Biochemist: The target is a SurA N-terminal domain-containing protein from Staphylococcus aureus, possibly just one domain of it, and the binder is a 90-residue miniprotein.

Target: GAQGSRLPSPDELRRQVLDALIDEKVQLSYARNMGMNVGDAELDSAIENIAAQNQLSLAELRQRMAVDGLDYDRYRTSLREQILVQRLRE

Starting binder: SRRERRKRKLRELAREARESAERYLEETGDERGARTVKKAAQIAQNAVDLDEDDEDLLKAVFGYLLKQTAKILGFRLWRKYKRMFDEAMA

Predicted starting complex, target first:
């Protein structure tokens, strides 16, 4: 609302996040219904390129994530979803 | 206090994410991607500004912001913001 509007409630903020996540799932479902897919080999290559952009091998990227307590599989899933949505838009 | 330190750190995270989205827009021209990160950052900022120290809400809104950072801004910024968030919540 206007500059003087009250802050959204906790429930409204949770709803905003939920709505955004639902929109992402709709886009992913549409991409998959169109026959789009990202295979494991292609995803591995994309992650290797990201690692190289950060001056790391894939093994070093995974090791650094493990040291930092970051979940590699969660990152991998997010990247797969990004690639699918990007292809839908192309 | 611990509560005030957390709030300060989380505001900084949300601010930095918004600024990174603006630089991303300037560098790439990706208006949709930038808008997505900015919206996630605003939702997270609003959750901090409610000042209810609601850990579940903070995890939800910043979890979403981190997801969009990984997808749109890249691995380096995602790693940075994940560490900032974990430190703030410790």
């Amino acid at each position: 609302g206007a500059q003087g509007s009250r802050l959204p409630s906790p429930d409204e903020l949770r709803r905003q996040v939920l709505d955004a996540l639902i929109d992402e799932k709709v886009q992913l479902s549409y991409a998959r219904n169109m026959g789009m897919n990202v295979g494991d080999a292609e995803l591995d290559s994309a992650i290797e390129n990201i690692a190289a952009q950060n001056q790391l091998s894939l093994a070093e990227l995974r090791q650094r994530m493990a040291v930092d307590g970051l979940d590699y599989d969660r990152y991998r899933t997010s990247l797969r979803e990004q690639i699918l949505v990007q292809r839908l838009r192309e | 206090s611990r509560r005030e330190r957390r709030k300060r750190k989380l505001r900084e995270l949300a601010r930095e994410a918004r600024e990174s989205a603006e630089r991303y827009l300037e560098e790439t021209g990706d208006e949709r991607g930038a808008r997505t990160v900015k919206k996630a950052a605003q939702i997270a900022q609003n959750a901090v500004d409610l000042d209810e120290d609601d850990e579940d809400l903070l995890k939800a809104v910043f979890g979403y912001l981190l997801k969009q950072t990984a997808k749109i801004l890249g691995f380096r910024l995602w790693r940075k913001y994940k560490r900032m968030f974990d430190e703030a919540m410790a």

How does this design sit?

Structural biologist: Binder helix 2 and the loop after it lie against the target's Leu7 to Gln16 stretch. Helix 3 runs along the target's Leu13, Val17 and Ala20 toward its acidic Glu24 and Glu81. Helix 4 meets a patch around the target's Leu61, Met65, Leu70 and Tyr75. Every structure here is a prediction, and every effect on binding is computed rather than measured.

Biochemist: The first round is A70L, in binder helix 3. What happens?

Structural biologist: The modelled interface improves. Alanine touches only the target's Tyr75, while leucine also reaches the target's own Leu70, and binder Trp78 picks up target Asp68. The longer nonpolar side chain probably fills space that a methyl group leaves empty. This design becomes the incumbent, the best so far and the basis for further replacements.

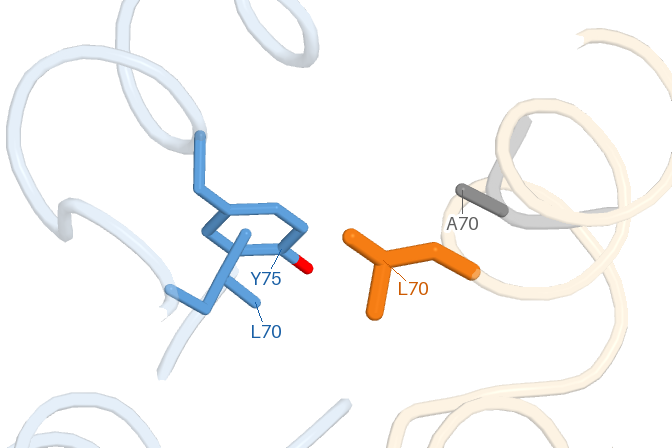
A70L beside target Leu70 and Tyr75, with the old side chain gray, the new one orange and target residues blue. Each close-up shows one of several predicted models, with close polar atoms joined by dashes; some don't hold up in repeat predictions, and the text doesn't count them.

Biochemist: What about G74L, in the loop between helices 3 and 4?

Structural biologist: That is a large predicted loss. The glycine has no consistent target contact, yet with leucine the binder can no longer be placed with confidence. Contacts don't explain this. Glycine may allow a backbone turn that leucine strains, so it stays.

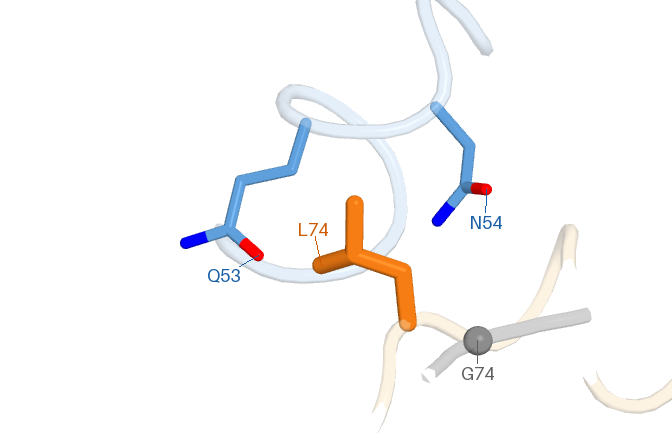
G74L with target Gln53 and Asn54.

Biochemist: And L70F, back in helix 3?

Structural biologist: Computed binding goes down. Phenylalanine keeps target Tyr75 and reaches Ser78 and Leu79, but gives up the target's Leu70. Binder Lys82 now touches that leucine, while binder Ile43 and Trp78 lose contact with target Leu13 and Asp68, respectively. Since leucine beats both alanine and phenylalanine, the site seems to suit a medium, branched side chain. The incumbent keeps it.

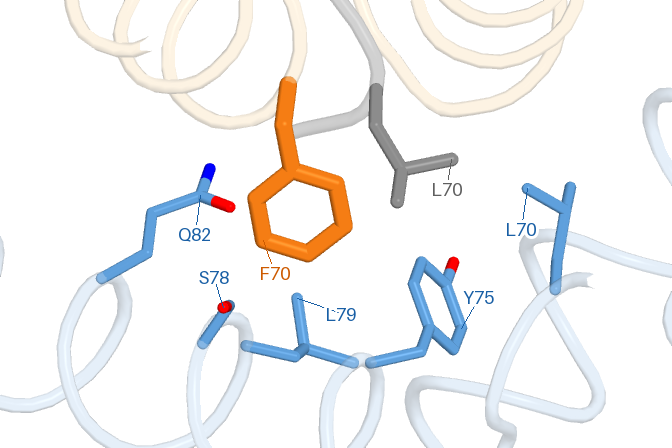
L70F among target Leu70, Tyr75, Ser78, Leu79 and Gln82.

Biochemist: How does D56M, early in helix 3, fare?

Structural biologist: The prediction is essentially unchanged. The aspartate only grazes target Arg14, and methionine finds no lasting partner. A nonpolar side chain presumably has nothing to bury here, and the replacement is not kept.

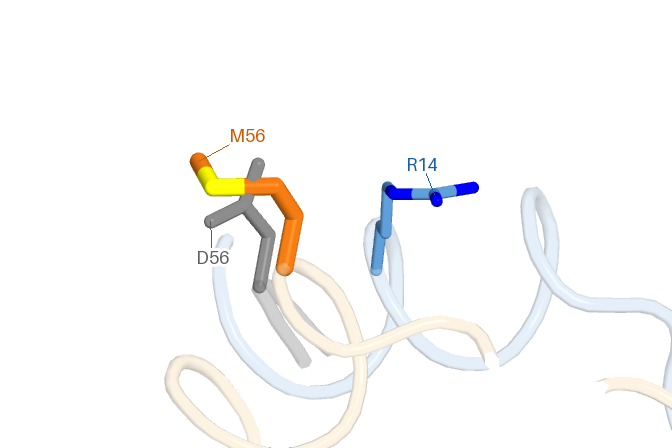
D56M near target Arg14.

Biochemist: Next is D54S, in the loop before helix 3.

Structural biologist: Computed binding holds level. Aspartate forms a salt bridge with target Arg14, and serine makes a hydrogen bond to it instead. A neutral polar partner apparently serves about as well as a charged one. The incumbent retains Asp54.

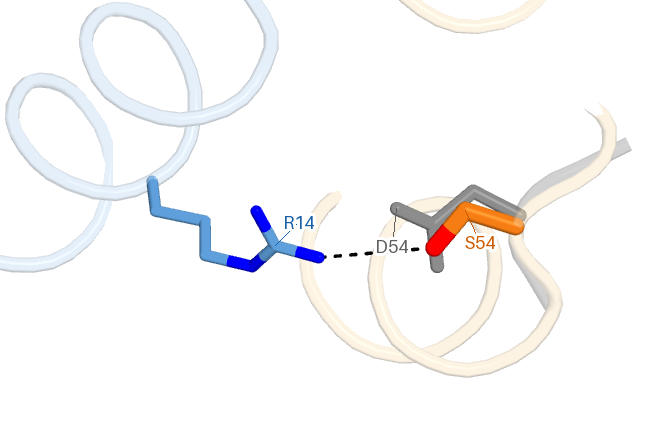
D54S with target Arg14.

Biochemist: What does L50F do in that same loop?

Structural biologist: It is expected to hurt. Leucine rests on target Leu7 and Pro10, and phenylalanine keeps both while adding Ser9 and Leu13. The extra contacts don't account for the loss, though the rigid ring may fit this surface less comfortably. Leu50 remains.

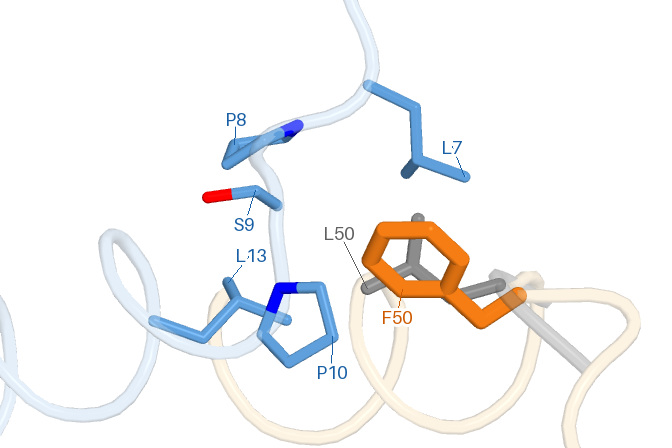
L50F with target Leu7, Pro8, Ser9, Pro10 and Leu13.

Biochemist: And N46L, in helix 2?

Structural biologist: The modelled interface deteriorates. Asparagine lies against target Leu7, Pro8 and Leu13. Leucine holds Pro8 and Leu13 but loses Leu7, as does binder Asp49. Nonpolar neighbours might seem to invite leucine, but asparagine's flat amide may sit better against this target loop. It stays.

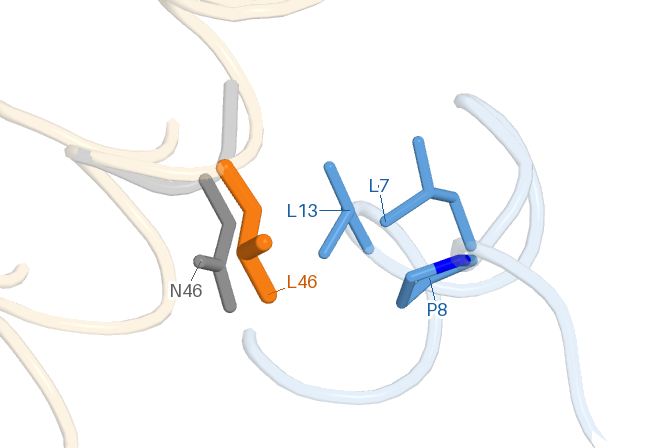
N46L beside target Leu7, Pro8 and Leu13.

Biochemist: What comes of L57K, in helix 3?

Structural biologist: This is expected to be a much weaker binder. Leucine nestles against target Pro10, Leu13 and Arg14, whereas the lysine variant has no reliable predicted placement. Burying a charge is costly, and a positive one could also repel Arg14. The replacement is dropped.

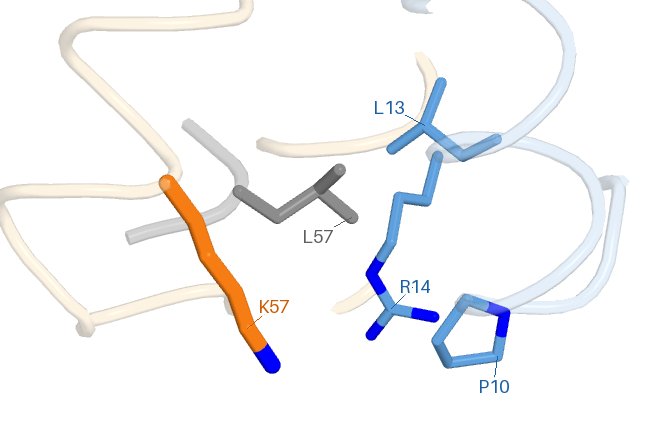
L57K with target Pro10, Leu13 and Arg14.

Biochemist: And the opposite charge, L57E?

Structural biologist: Computed binding again goes down sharply, and the binder's placement is again uncertain. Glutamate could in principle pair with target Arg14, so repulsion alone cannot explain both results. More likely, both charges sacrifice the hydrophobic packing against target Pro10 and Leu13. Leu57 is retained.

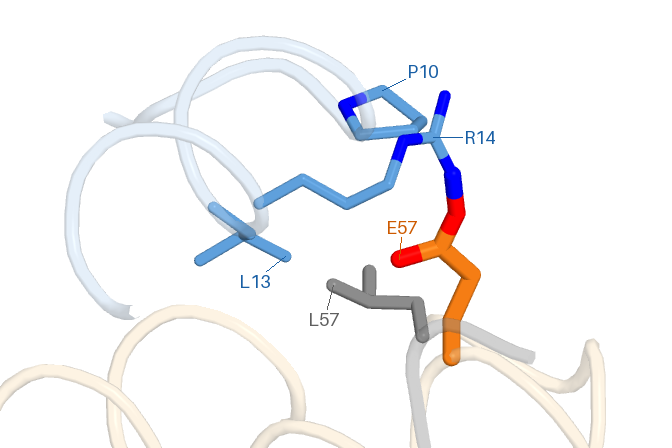
L57E with target Pro10, Leu13 and Arg14.

Biochemist: Now F75W, in helix 4.

Structural biologist: That is a predicted gain. Phenylalanine contacts target Leu61, Arg64, Met65 and Leu70. Tryptophan keeps Leu61, Arg64 and Met65 and trades Leu70 for Leu56. Elsewhere, binder Lys71 gains contact with target Ser78 and a salt bridge to Glu81, while binder Ile43 slips off target Leu13. The broader ring probably covers this largely nonpolar patch better. Trp75 joins Leu70 in the incumbent.

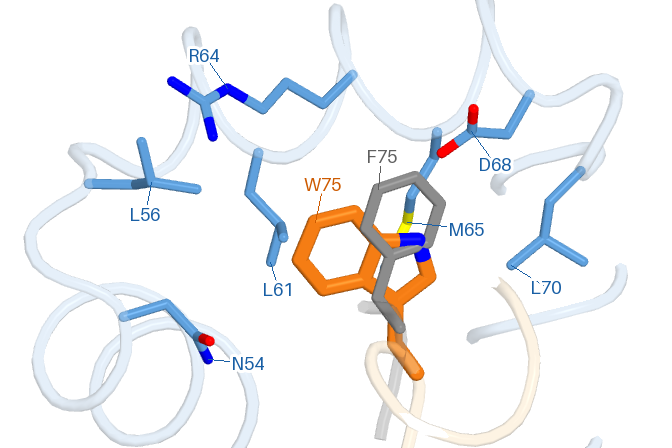
F75W among target Asn54, Leu56, Leu61, Arg64, Met65, Asp68 and Leu70.

Biochemist: What about reversing a charge in helix 2 with R32D?

Structural biologist: It makes no appreciable difference to the prediction. Both side chains touch target Arg89, and aspartate forms no salt bridge with it. Charge seems to matter little at this spot, so the incumbent is unchanged.

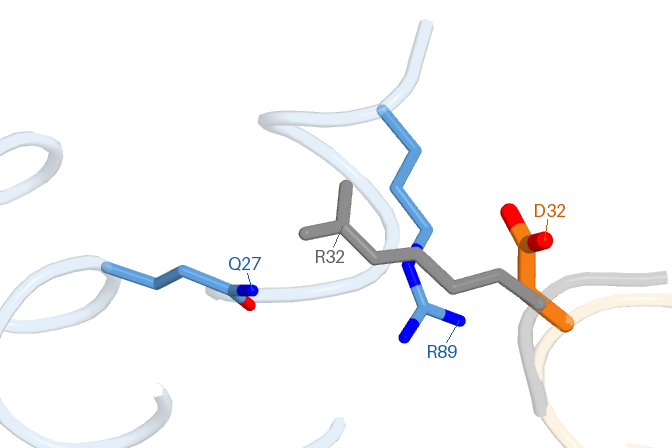
R32D with target Gln27 and Arg89.

Biochemist: How does Y64F, in the middle of helix 3, turn out?

Structural biologist: The modelled interface is about as good as before. Either ring lies on target Val17, Ala20 and Leu21, although with phenylalanine binder Lys71 loses target Ser78. The ring evidently does the packing, with little help from the hydroxyl. Tyr64 stays.

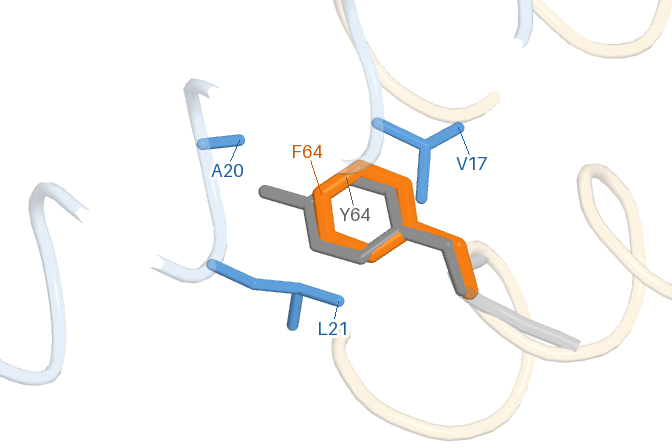
Y64F against target Val17, Ala20 and Leu21.

Biochemist: And D86K, toward the end of helix 4?

Structural biologist: Computed binding barely moves. Neither residue maintains contact with the target, which probably explains the tolerance. Binder Lys82 gains a hydrogen bond to the backbone of target Asp68 and binder Lys71 loses target Ser78, to no net effect. The replacement is left out.

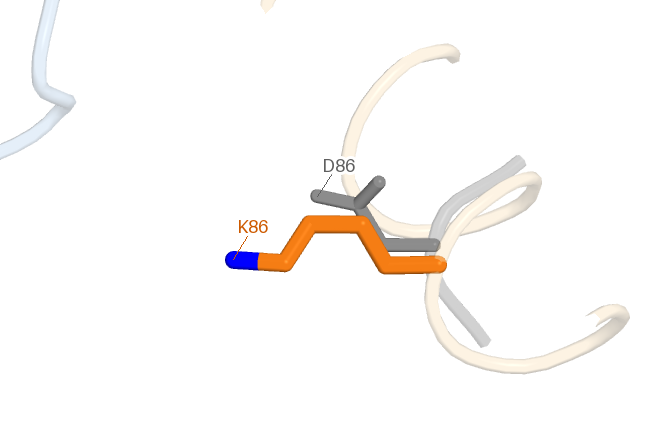
D86K, with no target residue close enough to be drawn.

Biochemist: What happens with K71Y, in helix 3?

Structural biologist: The predicted result is a draw. Lysine makes salt bridges to target Glu24 and Glu81 and touches Ser78 and Gln82. Tyrosine gives up the bridges, keeps the other contacts and adds target Tyr75 and Leu79, while binder Lys67 loses target Leu21. Added packing may offset the lost charge pairing. The incumbent keeps Lys71.

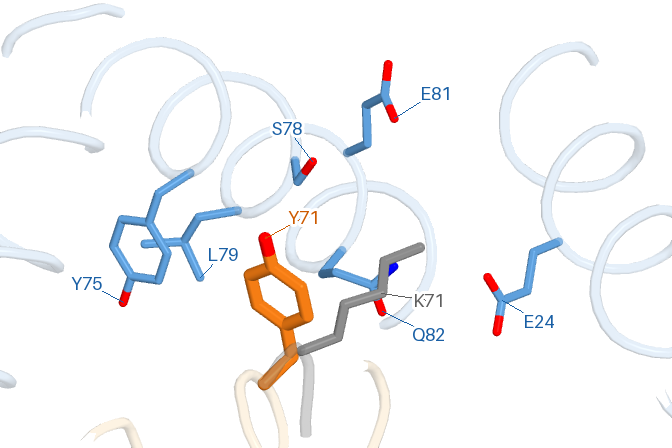
K71Y among target Glu24, Tyr75, Ser78, Leu79, Glu81 and Gln82.

Biochemist: What does D56R do, back near the start of helix 3?

Structural biologist: It is expected neither to help nor to hurt. Arginine loses the aspartate's glancing touch on target Arg14 and settles on nothing else. With acidic, nonpolar and basic residues all comparable, this position probably lies outside the working interface. Asp56 remains.

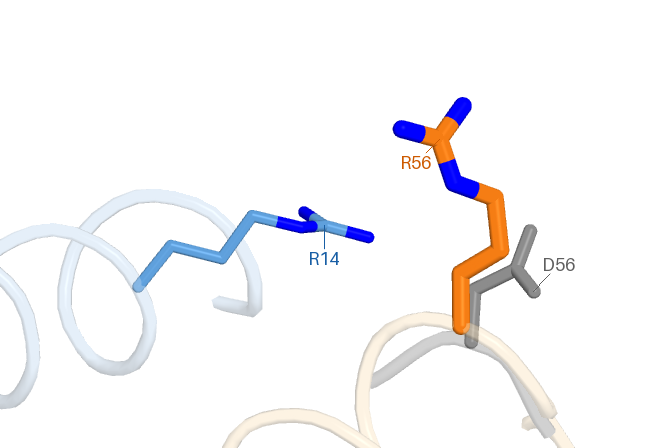
D56R near target Arg14.

Biochemist: And R79A, in helix 4?

Structural biologist: This one is expected to be a stronger binder. Arginine forms a salt bridge with target Asp68 but also sits close to the positive target Arg64. Alanine still touches Asp68 without that like-charge encounter, and binder Trp78 gains target Gly69. Binder Arg83 loses its own bridge to Asp68, and binder Lys71 loses target Ser78. Relief from repulsion or crowding plausibly outweighs the lost bridges. Ala79 is carried forward.

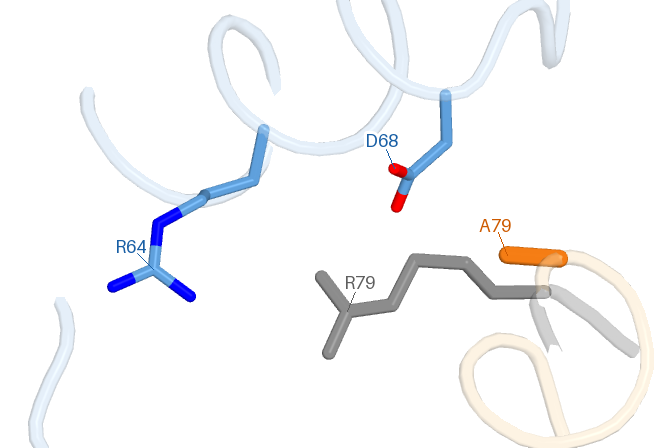
R79A with target Arg64 and Asp68.

Biochemist: Which design is best overall?

Structural biologist: The one combining A70L, F75W and R79A. It is expected to be a much stronger binder than the start, and its interface is predicted with confidence.

Final binder: SRRERRKRKLRELAREARESAERYLEETGDERGARTVKKAAQIAQNAVDLDEDDEDLLKAVFGYLLKQTLKILGWRLWAKYKRMFDEAMA

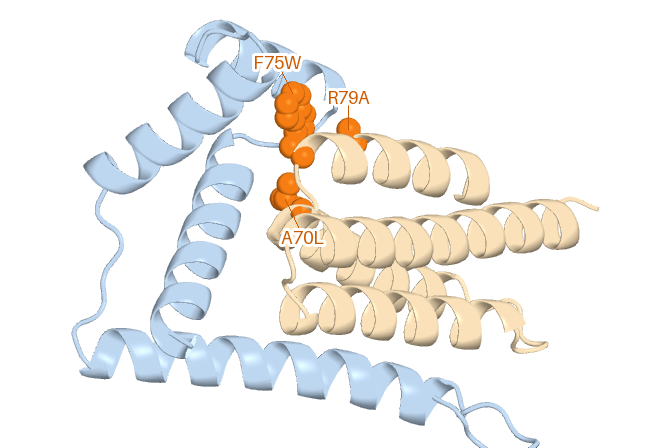
The whole final complex, with the target pale blue, the binder pale orange and the side chains that differ from the start as orange spheres.

Biochemist: So what does this target want from a binder?

Structural biologist: The predictions favor well-fitted nonpolar packing along helices 3 and 4. That means binder Leu57 against target Pro10 and Leu13, either tyrosine or phenylalanine at 64 over target Val17, Ala20 and Leu21, and leucine at 70 against the target's Leu70 and Tyr75. They also favor tryptophan at 75, which in the final model covers target Leu61 and Met65 and hydrogen-bonds to Asp68, and a small, uncharged alanine at 79.

Binder Lys67, Gln68 and Lys71 supply polar partners for target Glu24, although tyrosine does as well at 71. Aspartate or serine at 54 suits target Arg14, and binder positions 32, 56 and 86 tolerate the replacements tried. Above all, the predictions argue against a charge at 57 or leucine in place of Gly74. They also disfavor phenylalanine at 50 or 70, leucine in place of Asn46, and arginine at 79 beside the target's Arg64.